# Nanobody design against an Agaricomycetes UBC core domain

A tryptophan near the start of the target's chain was the landmark of this binding site. It lay on a β-strand, with a helix alongside and a polar loop beyond the strand's far end. The target was a UBC core domain-containing protein from Agaricomycetes, possibly one domain of a longer chain, and the binder was a nanobody. All structures and binding outcomes here were computed, and none was measured in a laboratory.

Target sequence: MTHWNGTIIGPGQTVHENRIYSLRIDCGETYPDDPPTVRFISRVNLPFVNQSNGVVERSKLNVLVNWTRSESIETLLVSIRREMASFNNRKLPQPPEGSTF

Starting nanobody: DVQLVESGGGLVQPGGSLRLSCAASGFTSSIGRMSWFRQAPGKEREFIGAINVSTGRTYYADSEKGRFTISRDNSKNTLYLQMNSLRPEDTAVYYCAAVLAVRVNKSGPTHYWGQGTLVTVSS

Modelled complex:
Amino acid sequence: MTHWNGTIIGPGQTVHENRIYSLRIDCGETYPDDPPTVRFISRVNLPFVNQSNGVVERSKLNVLVNWTRSESIETLLVSIRREMASFNNRKLPQPPEGSTF
Amino acid sequence: DVQLVESGGGLVQPGGSLRLSCAASGFTSSIGRMSWFRQAPGKEREFIGAINVSTGRTYYADSEKGRFTISRDNSKNTLYLQMNSLRPEDTAVYYCAAVLAVRVNKSGPTHYWGQGTLVTVSS
């Protein structure tokens, strides 16, 4: 088990713009064959993030559903950032900046 | 290797102007935000302002009174700080900082920092 920290700057032209999101990433023994677990530390309102604990729900994020060993922690976080800018997510009401799960 | 290199500091008379530059090089991942900070002798490092790299939108500390302007040359990955109407209390080391759009590490700071450039405003 290896533990990583992630940082995402909220994409421009969204309600997330300029916010710094902190995440925790845990890679199990079968990584990269299996995806890591990802948890937001910074509060964020997204349909693929469990609002009770910040866990990114595997079944609700396409890059995790379609995970292949060619993905990495970085490509996963880039995909999450891209989803934050999607039409359905770019204007979702957000919790106060700086709040945490 | 990642570098932020500030330049343009020096000695200037009160009321004068300076333009600081910060050249970013060696970044293999996209920079999300670039910022200016300063640290006066005996004080904590103070945020001046930032620019969002993708939108060009600038943000300034509440204490900033409009004498300083942040801009960026997209083609050269260079951040600028235009400082006008300088006063002795603006004397400080001025630092450039960058935060990646996405970053993964085991430990370490969120910001990449330059070495700083000294600005002295002296009557």

In the starting model, the binder's CDR3 ran along that strand, with Ala101, Arg103 and Asn105 making backbone hydrogen bonds to target Ile9, Thr7 and Asn5, respectively. Between them, binder Val102 and Val104 faced the helix, while CDR2 met the loop around target Glu17 and Asn18. Each mutant was compared with the parent sequence, meaning the best design up to that point.

## 1. K106R

K106R yielded a binder predicted to grip the target about as firmly as the parent sequence, and it was not kept. This CDR3 lysine had rested against target Trp4 and hydrogen-bonded through its backbone to target Asn5. Arginine did both and added a bond to the backbone of target His3. Losses elsewhere may have offset that gain: binder Ser29, Asn52 and Thr55 gave up their respective contacts with target Glu74, Asn18 and Gly12.

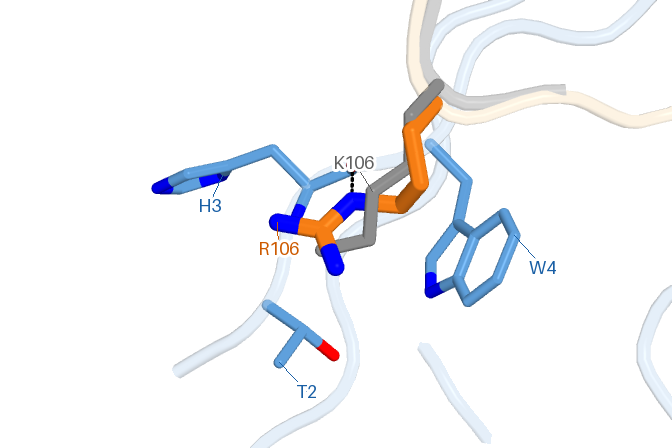
K106R, with the old side chain in gray, the new one in orange, and target Thr2, His3 and Trp4 in blue. In every panel, a dashed line is a polar contact in that particular model; a bond that most other predictions lack is treated as absent in the text.

## 2. A101M+R103Q

A101M+R103Q left the binder's predicted potency roughly unchanged, so the parent sequence stood. Both CDR3 positions kept their backbone bonds to target Ile9 and Thr7, and methionine lay against target Arg81 as alanine had. Binder Asn52 lost its bond to target Asn18, and binder Val102 its contact with target Arg81. Strand pairing uses main-chain atoms, which probably explained the tolerance.

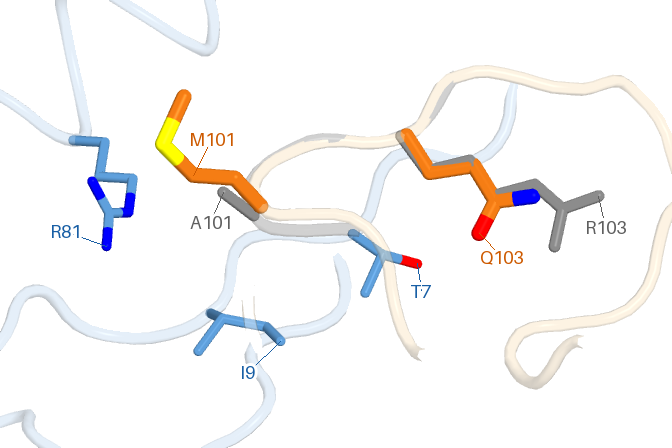
A101M+R103Q beside target Thr7, Ile9 and Arg81.

## 3. R103S

Between R103S and the parent sequence, the predicted binding advantage went to the parent. Serine preserved the backbone bond to target Thr7. The bond from binder Asn52 to target Asn18 disappeared, but it had also done so in the neutral mutants, so the contacts did not explain the decline. A longer side chain may have supported the paired strand better.

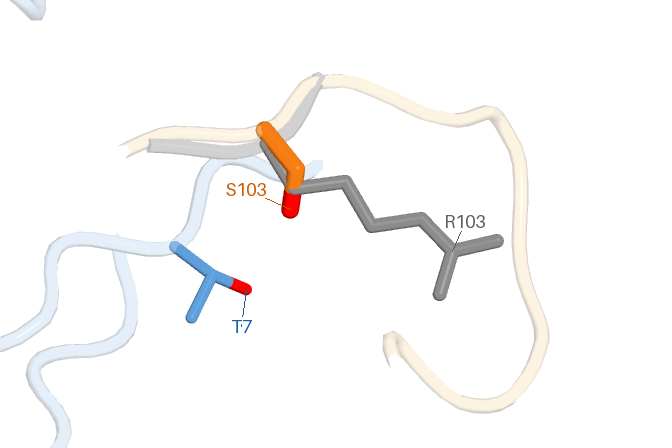
R103S opposite target Thr7.

## 4. A101M

When A101M was introduced alone, modelled binding stayed about the same, and the mutation was set aside. Methionine reproduced alanine's backbone bond to target Ile9 and its contact with target Arg81. Binder Val99 gained a contact with target Ile20, while binder Ser29, Asn52 and Thr55 lost the same contacts as in mutant 1. There seemed to be room for bulk here, with little reward for it.

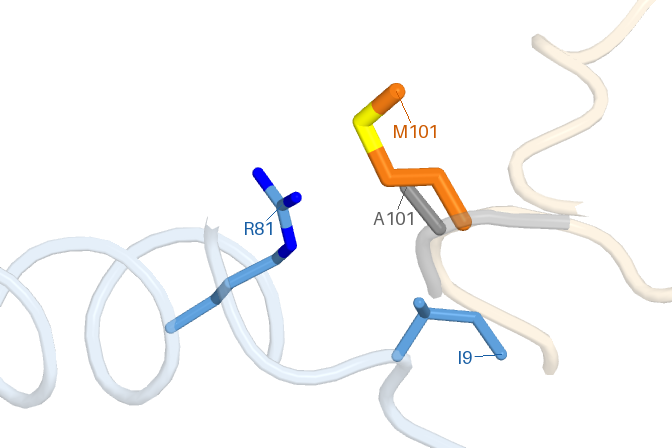
A101M with target Ile9 and Arg81.

## 5. N105P

N105P left the binder's predicted hold on the target far looser. The CDR3 asparagine had paired backbone to backbone with target Asn5, whereas the mutant could not be placed reliably on the target. Proline has no amide hydrogen to donate and restricts the main chain, so it plausibly disrupted the strand pairing.

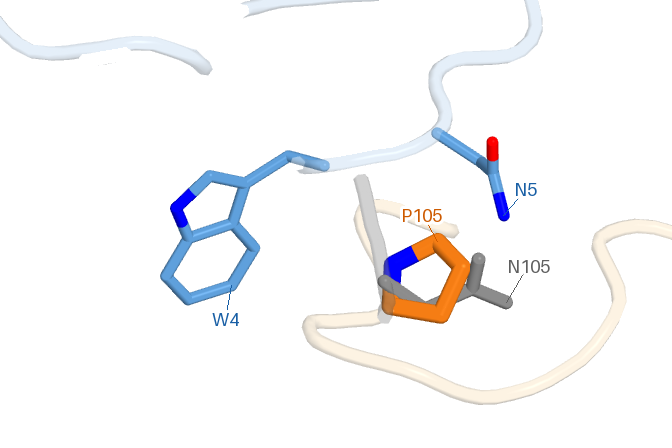
N105P near target Trp4 and Asn5.

## 6. S54R

For predicted binding, S54R was severely detrimental. The CDR2 serine had only grazed target Gly12, and with arginine no trustworthy complex emerged, leaving no new contacts to inspect. The large, positively charged side chain may have been crowded or repelled by its surroundings.

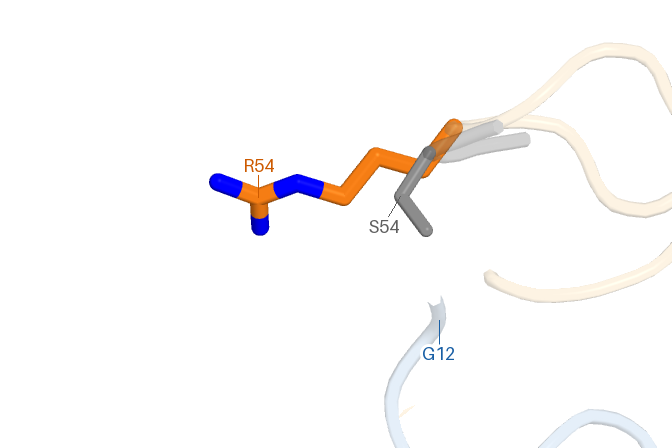
S54R next to target Gly12.

## 7. R57L+K106R

R57L+K106R produced a binder expected to grip less firmly than the parent sequence. In CDR2, Arg57 had formed a salt bridge with target Glu17, which leucine hardly reached. Binder Arg106 again bonded to the backbone of target His3, and binder Asn52 again let go of target Asn18. Because K106R alone had been neutral, the missing salt bridge was the likelier cause.

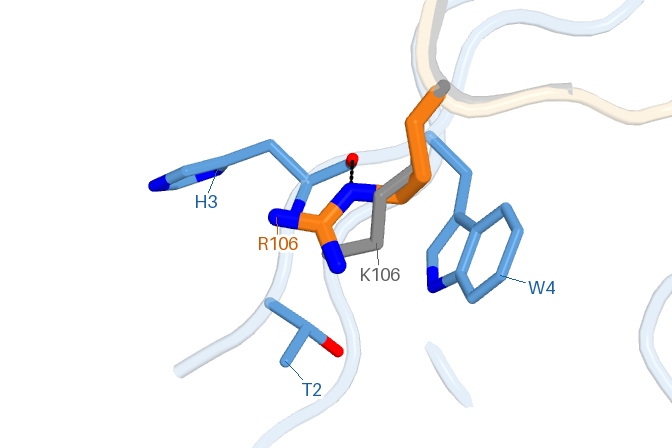
The K106R mutation of this pair, with target Thr2, His3 and Trp4.

## 8. V104L

V104L rendered the binder less potent in the prediction. The CDR3 valine had nestled among target Trp4, Ile73 and Leu77, between strand and helix. Leucine kept the first two contacts but lost Leu77, and the hydrogen bonds from binder Ser29 and Asn52 also vanished. Both side chains are hydrophobic, so shape probably mattered: valine is shorter, and its β-branching suits an extended backbone.

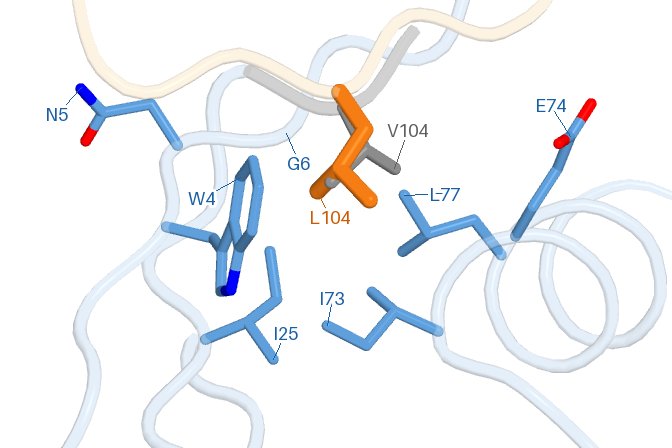
V104L among target residues including Trp4, Ile73 and Leu77.

## 9. Y59D

Set against Y59D, the parent sequence had the advantage in computed binding. The CDR2 tyrosine had leaned on target Asn18, while aspartate made only marginal contact. Losing the broad aromatic ring likely cost packing, and a negative charge in the neighbourhood of target Glu17 may have added to the penalty.

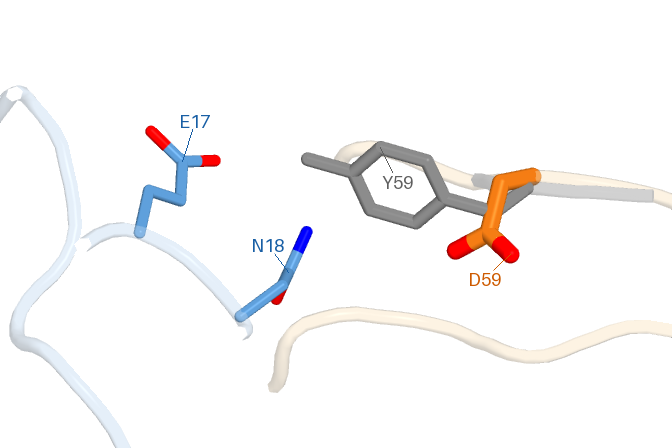
Y59D beside target Glu17 and Asn18.

## 10. A101G

With A101G in the binder, predicted binding weakened sharply. Alanine had bonded to the backbone of target Ile9 and touched target Arg81, but the glycine mutant had no dependable binding position. Glycine can make the same backbone bonds, so its flexibility and lack of a β-carbon were the probable faults. That would fit the earlier tolerance of methionine.

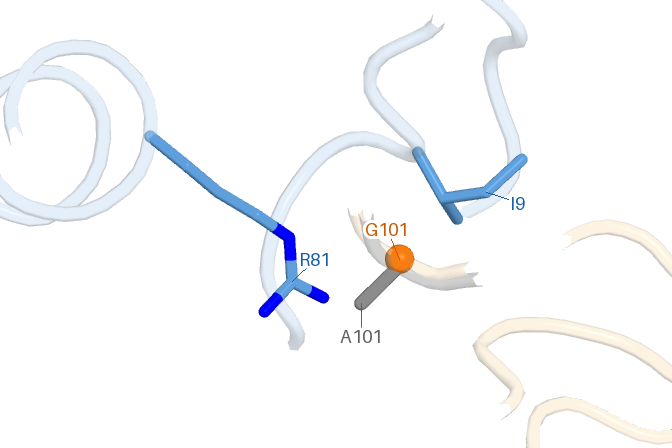
A101G facing target Ile9 and Arg81.

## 11. R103L

R103L left the modelled hold much as it was and was not carried forward. The backbone bond to target Thr7 persisted, while binder Asn52 lost its bond to target Asn18. With leucine tolerated, and glutamine too in mutant 2, the position evidently needed no positive charge. Serine's shortfall looked more like a matter of size or strand preference.

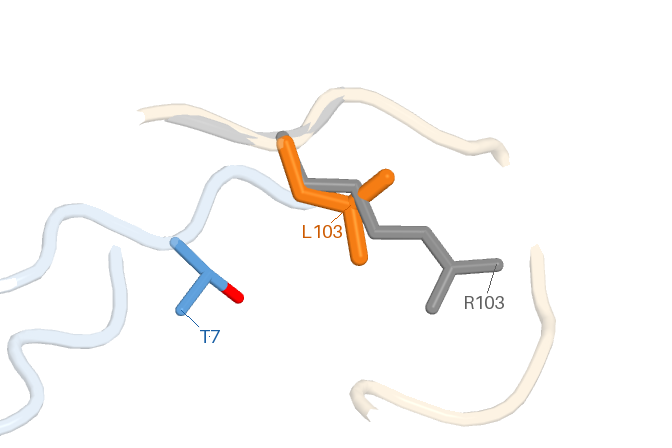
R103L across from target Thr7.

## 12. L100G

As far as predicted binding went, L100G was highly detrimental. This CDR3 leucine had merely brushed target Ile9, yet without it the binder's placement became uncertain. So little direct contact could hardly explain the loss. Leucine may instead have braced the loop in its binding shape, which glycine would struggle to maintain.

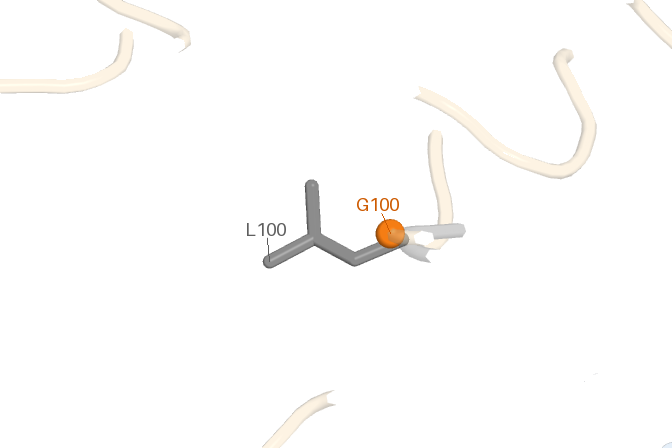
L100G, with no target residue close enough to be drawn.

## 13. R57E

R57E gave a binder with a less firm predicted grip than the parent sequence. The salt bridge to target Glu17 gave way to two negative charges close together. Binder Ser29 also lost its bond to target Glu74, and binder Thr55 its contact with target Gly12. Together with mutant 7, this suggested that arginine's attraction was valuable, with repulsion a possible further cost.

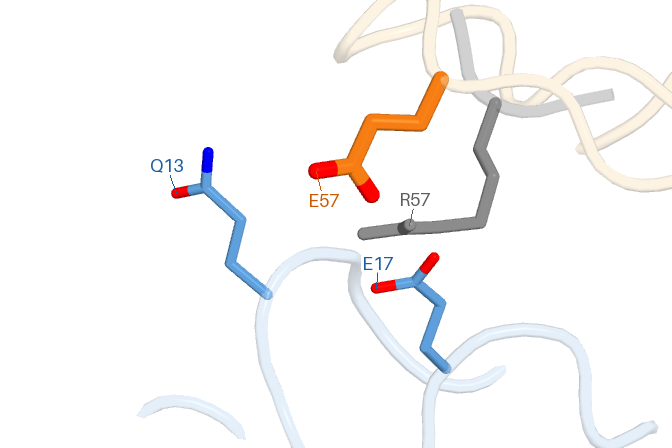
R57E near target Gln13 and Glu17.

## 14. R33L

R33L was predicted to make the binder more potent, and this mutant became the parent sequence. The CDR1 arginine had only skimmed target Asn18 and Ile20. Leucine settled against target Ile9 and Asn18, although binder Thr55 lost its contact with target Gly12. A compact hydrophobic side chain probably suited this partly nonpolar surface better than a charged group that is costly to remove from water.

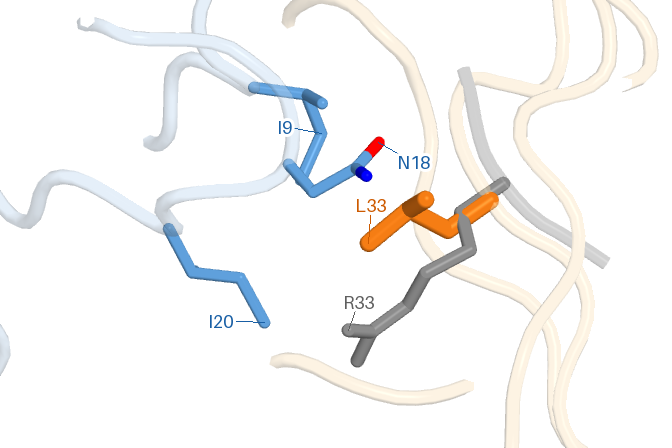
R33L with target Ile9, Asn18 and Ile20.

## 15. A101V+T110H

A101V+T110H versus the new parent sequence was roughly a tie in predicted binding, and neither mutation was retained. Valine kept the backbone bond to target Ile9 and touched target Arg81, which alanine no longer did in this parent. Further along CDR3, histidine turned threonine's faint contacts with target Thr7 and Ile20 into close packing and hydrogen-bonded to target Ser22. Binder Leu33 and Val99 also reached target Ile20, while binder Val102 lost target Arg81. The added contacts brought no clear net benefit.

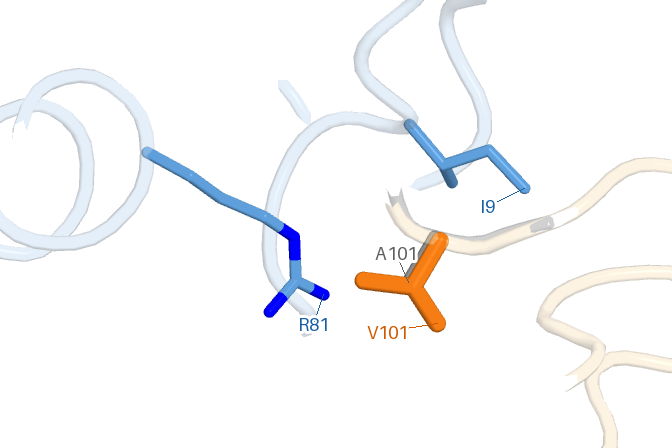
The A101V mutation of this pair, with target Ile9 and Arg81.

## 16. N105Q

When N105Q was introduced, computed binding improved, and it joined R33L in the parent sequence. Glutamine made the same backbone bond to target Asn5, and the only new contact lay elsewhere, between binder Leu33 and target Ile20. The local contacts therefore did not explain the gain. Glutamine favors β-strands more than asparagine does and may have steadied the pairing that proline appeared to break.

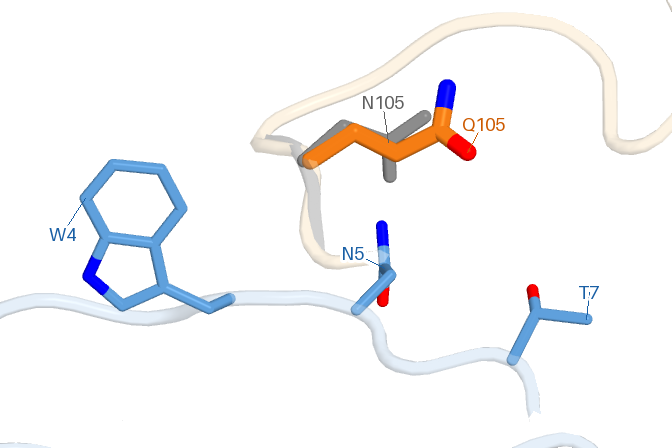
N105Q alongside target Trp4, Asn5 and Thr7.

## 17. S54E+A101L

S54E+A101L left the predicted hold tighter, and both mutations entered the parent sequence. Where serine had scarcely met target Gly12, glutamate hydrogen-bonded to its backbone and formed a salt bridge with target Arg81. Leucine simply maintained alanine's backbone bond to target Ile9. Charge complementarity with target Arg81 would explain both this gain and the loss with S54R, but neither mutation of the pair was tested alone, so the credit could not be assigned.

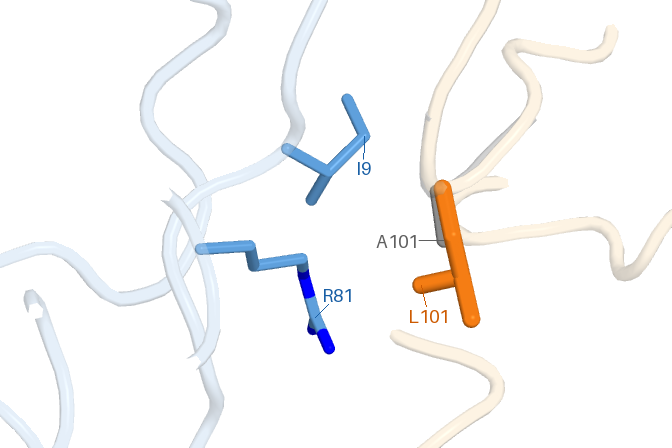
The A101L mutation of this pair, beside target Ile9 and Arg81.

## 18. R57K

In terms of modelled binding, R57K was detrimental and was dropped. Lysine kept the positive charge but lost the salt bridge, making only glancing contact with target Glu17. Nearby, binder Thr55 lost both its packing against target Gly12 and its hydrogen bond to target Glu17. Charge alone was apparently insufficient, and arginine's longer reach and forked guanidinium group probably mattered.

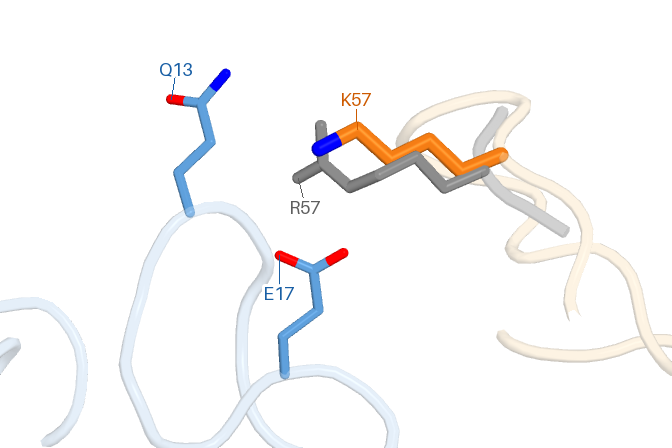
R57K with target Gln13 and Glu17.

## 19. G32Y+K106Y

G32Y+K106Y yielded a binder predicted to grip far less firmly, so the parent sequence remained. The nanobody sat differently on the target. In CDR1, where glycine had lightly touched target Ile9, tyrosine bonded to the backbone of target Thr7 and lay against target Glu74 and Leu77. Binder Tyr106 made no lasting contact, forfeiting lysine's interactions with target Trp4 and Asn5. The new CDR1 ring may have displaced CDR3 from the strand, although the two mutations' effects could not be separated.

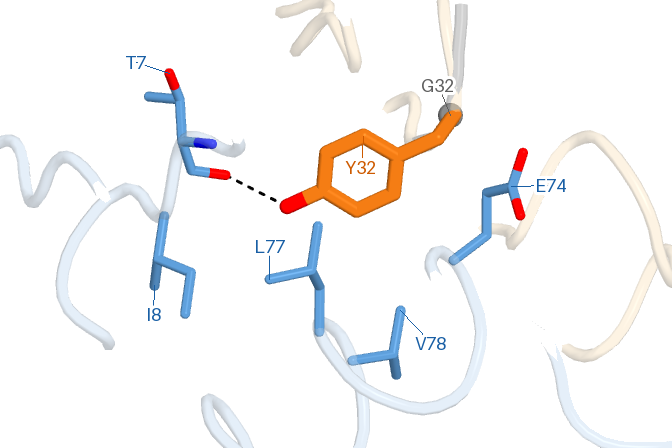
G32Y, with the old binder laid onto the new pose, near target Thr7, Ile8, Glu74, Leu77 and Val78.

## The final design and what the target favors

The best design was mutant 17, carrying R33L+S54E+A101L+N105Q. It was predicted to bind far better than the starting nanobody, and its interface was modelled with confidence.

Final sequence: DVQLVESGGGLVQPGGSLRLSCAASGFTSSIGLMSWFRQAPGKEREFIGAINVETGRTYYADSEKGRFTISRDNSKNTLYLQMNSLRPEDTAVYYCAAVLLVRVQKSGPTHYWGQGTLVTVSS

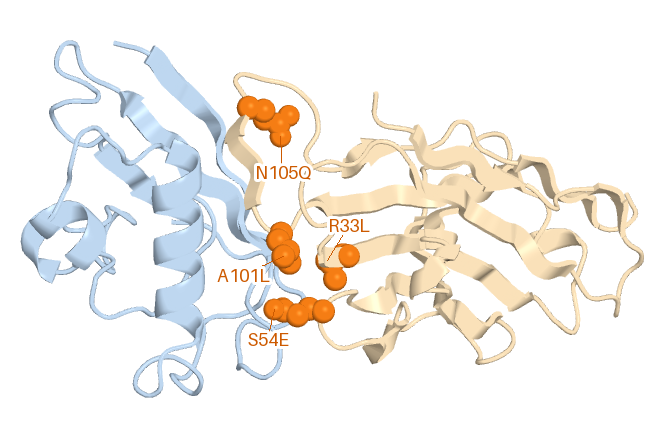
The whole final complex, with the target in pale blue, the binder in pale orange and the side chains changed from the start as orange spheres.

The predictions favored a CDR3 that paired as a strand with target Ile9, Thr7 and Asn5 through binder positions 101, 103 and 105. Position 101 accepted alanine or larger hydrophobic residues, 103 accepted arginine, glutamine or leucine, and 105 did best with glutamine. Binder Val102 and Val104 covered the target helix, with valine preferred over leucine at 104, while lysine or arginine at 106 lay against target Trp4.

Around that strand, the models favored binder Leu33 over target Ile9, Asn18 and Ile20, binder Tyr59 against target Asn18, and specifically arginine at binder position 57 for target Glu17. Binder Glu54 complemented target Arg81, though its benefit was seen only together with A101L.

The predictions argued against glycine at binder positions 100 and 101, proline at 105, arginine at 54 and the tyrosine pair at 32 and 106, all of which carried large penalties. They also disfavored serine at 103, aspartate at 59 and every replacement tried for binder Arg57.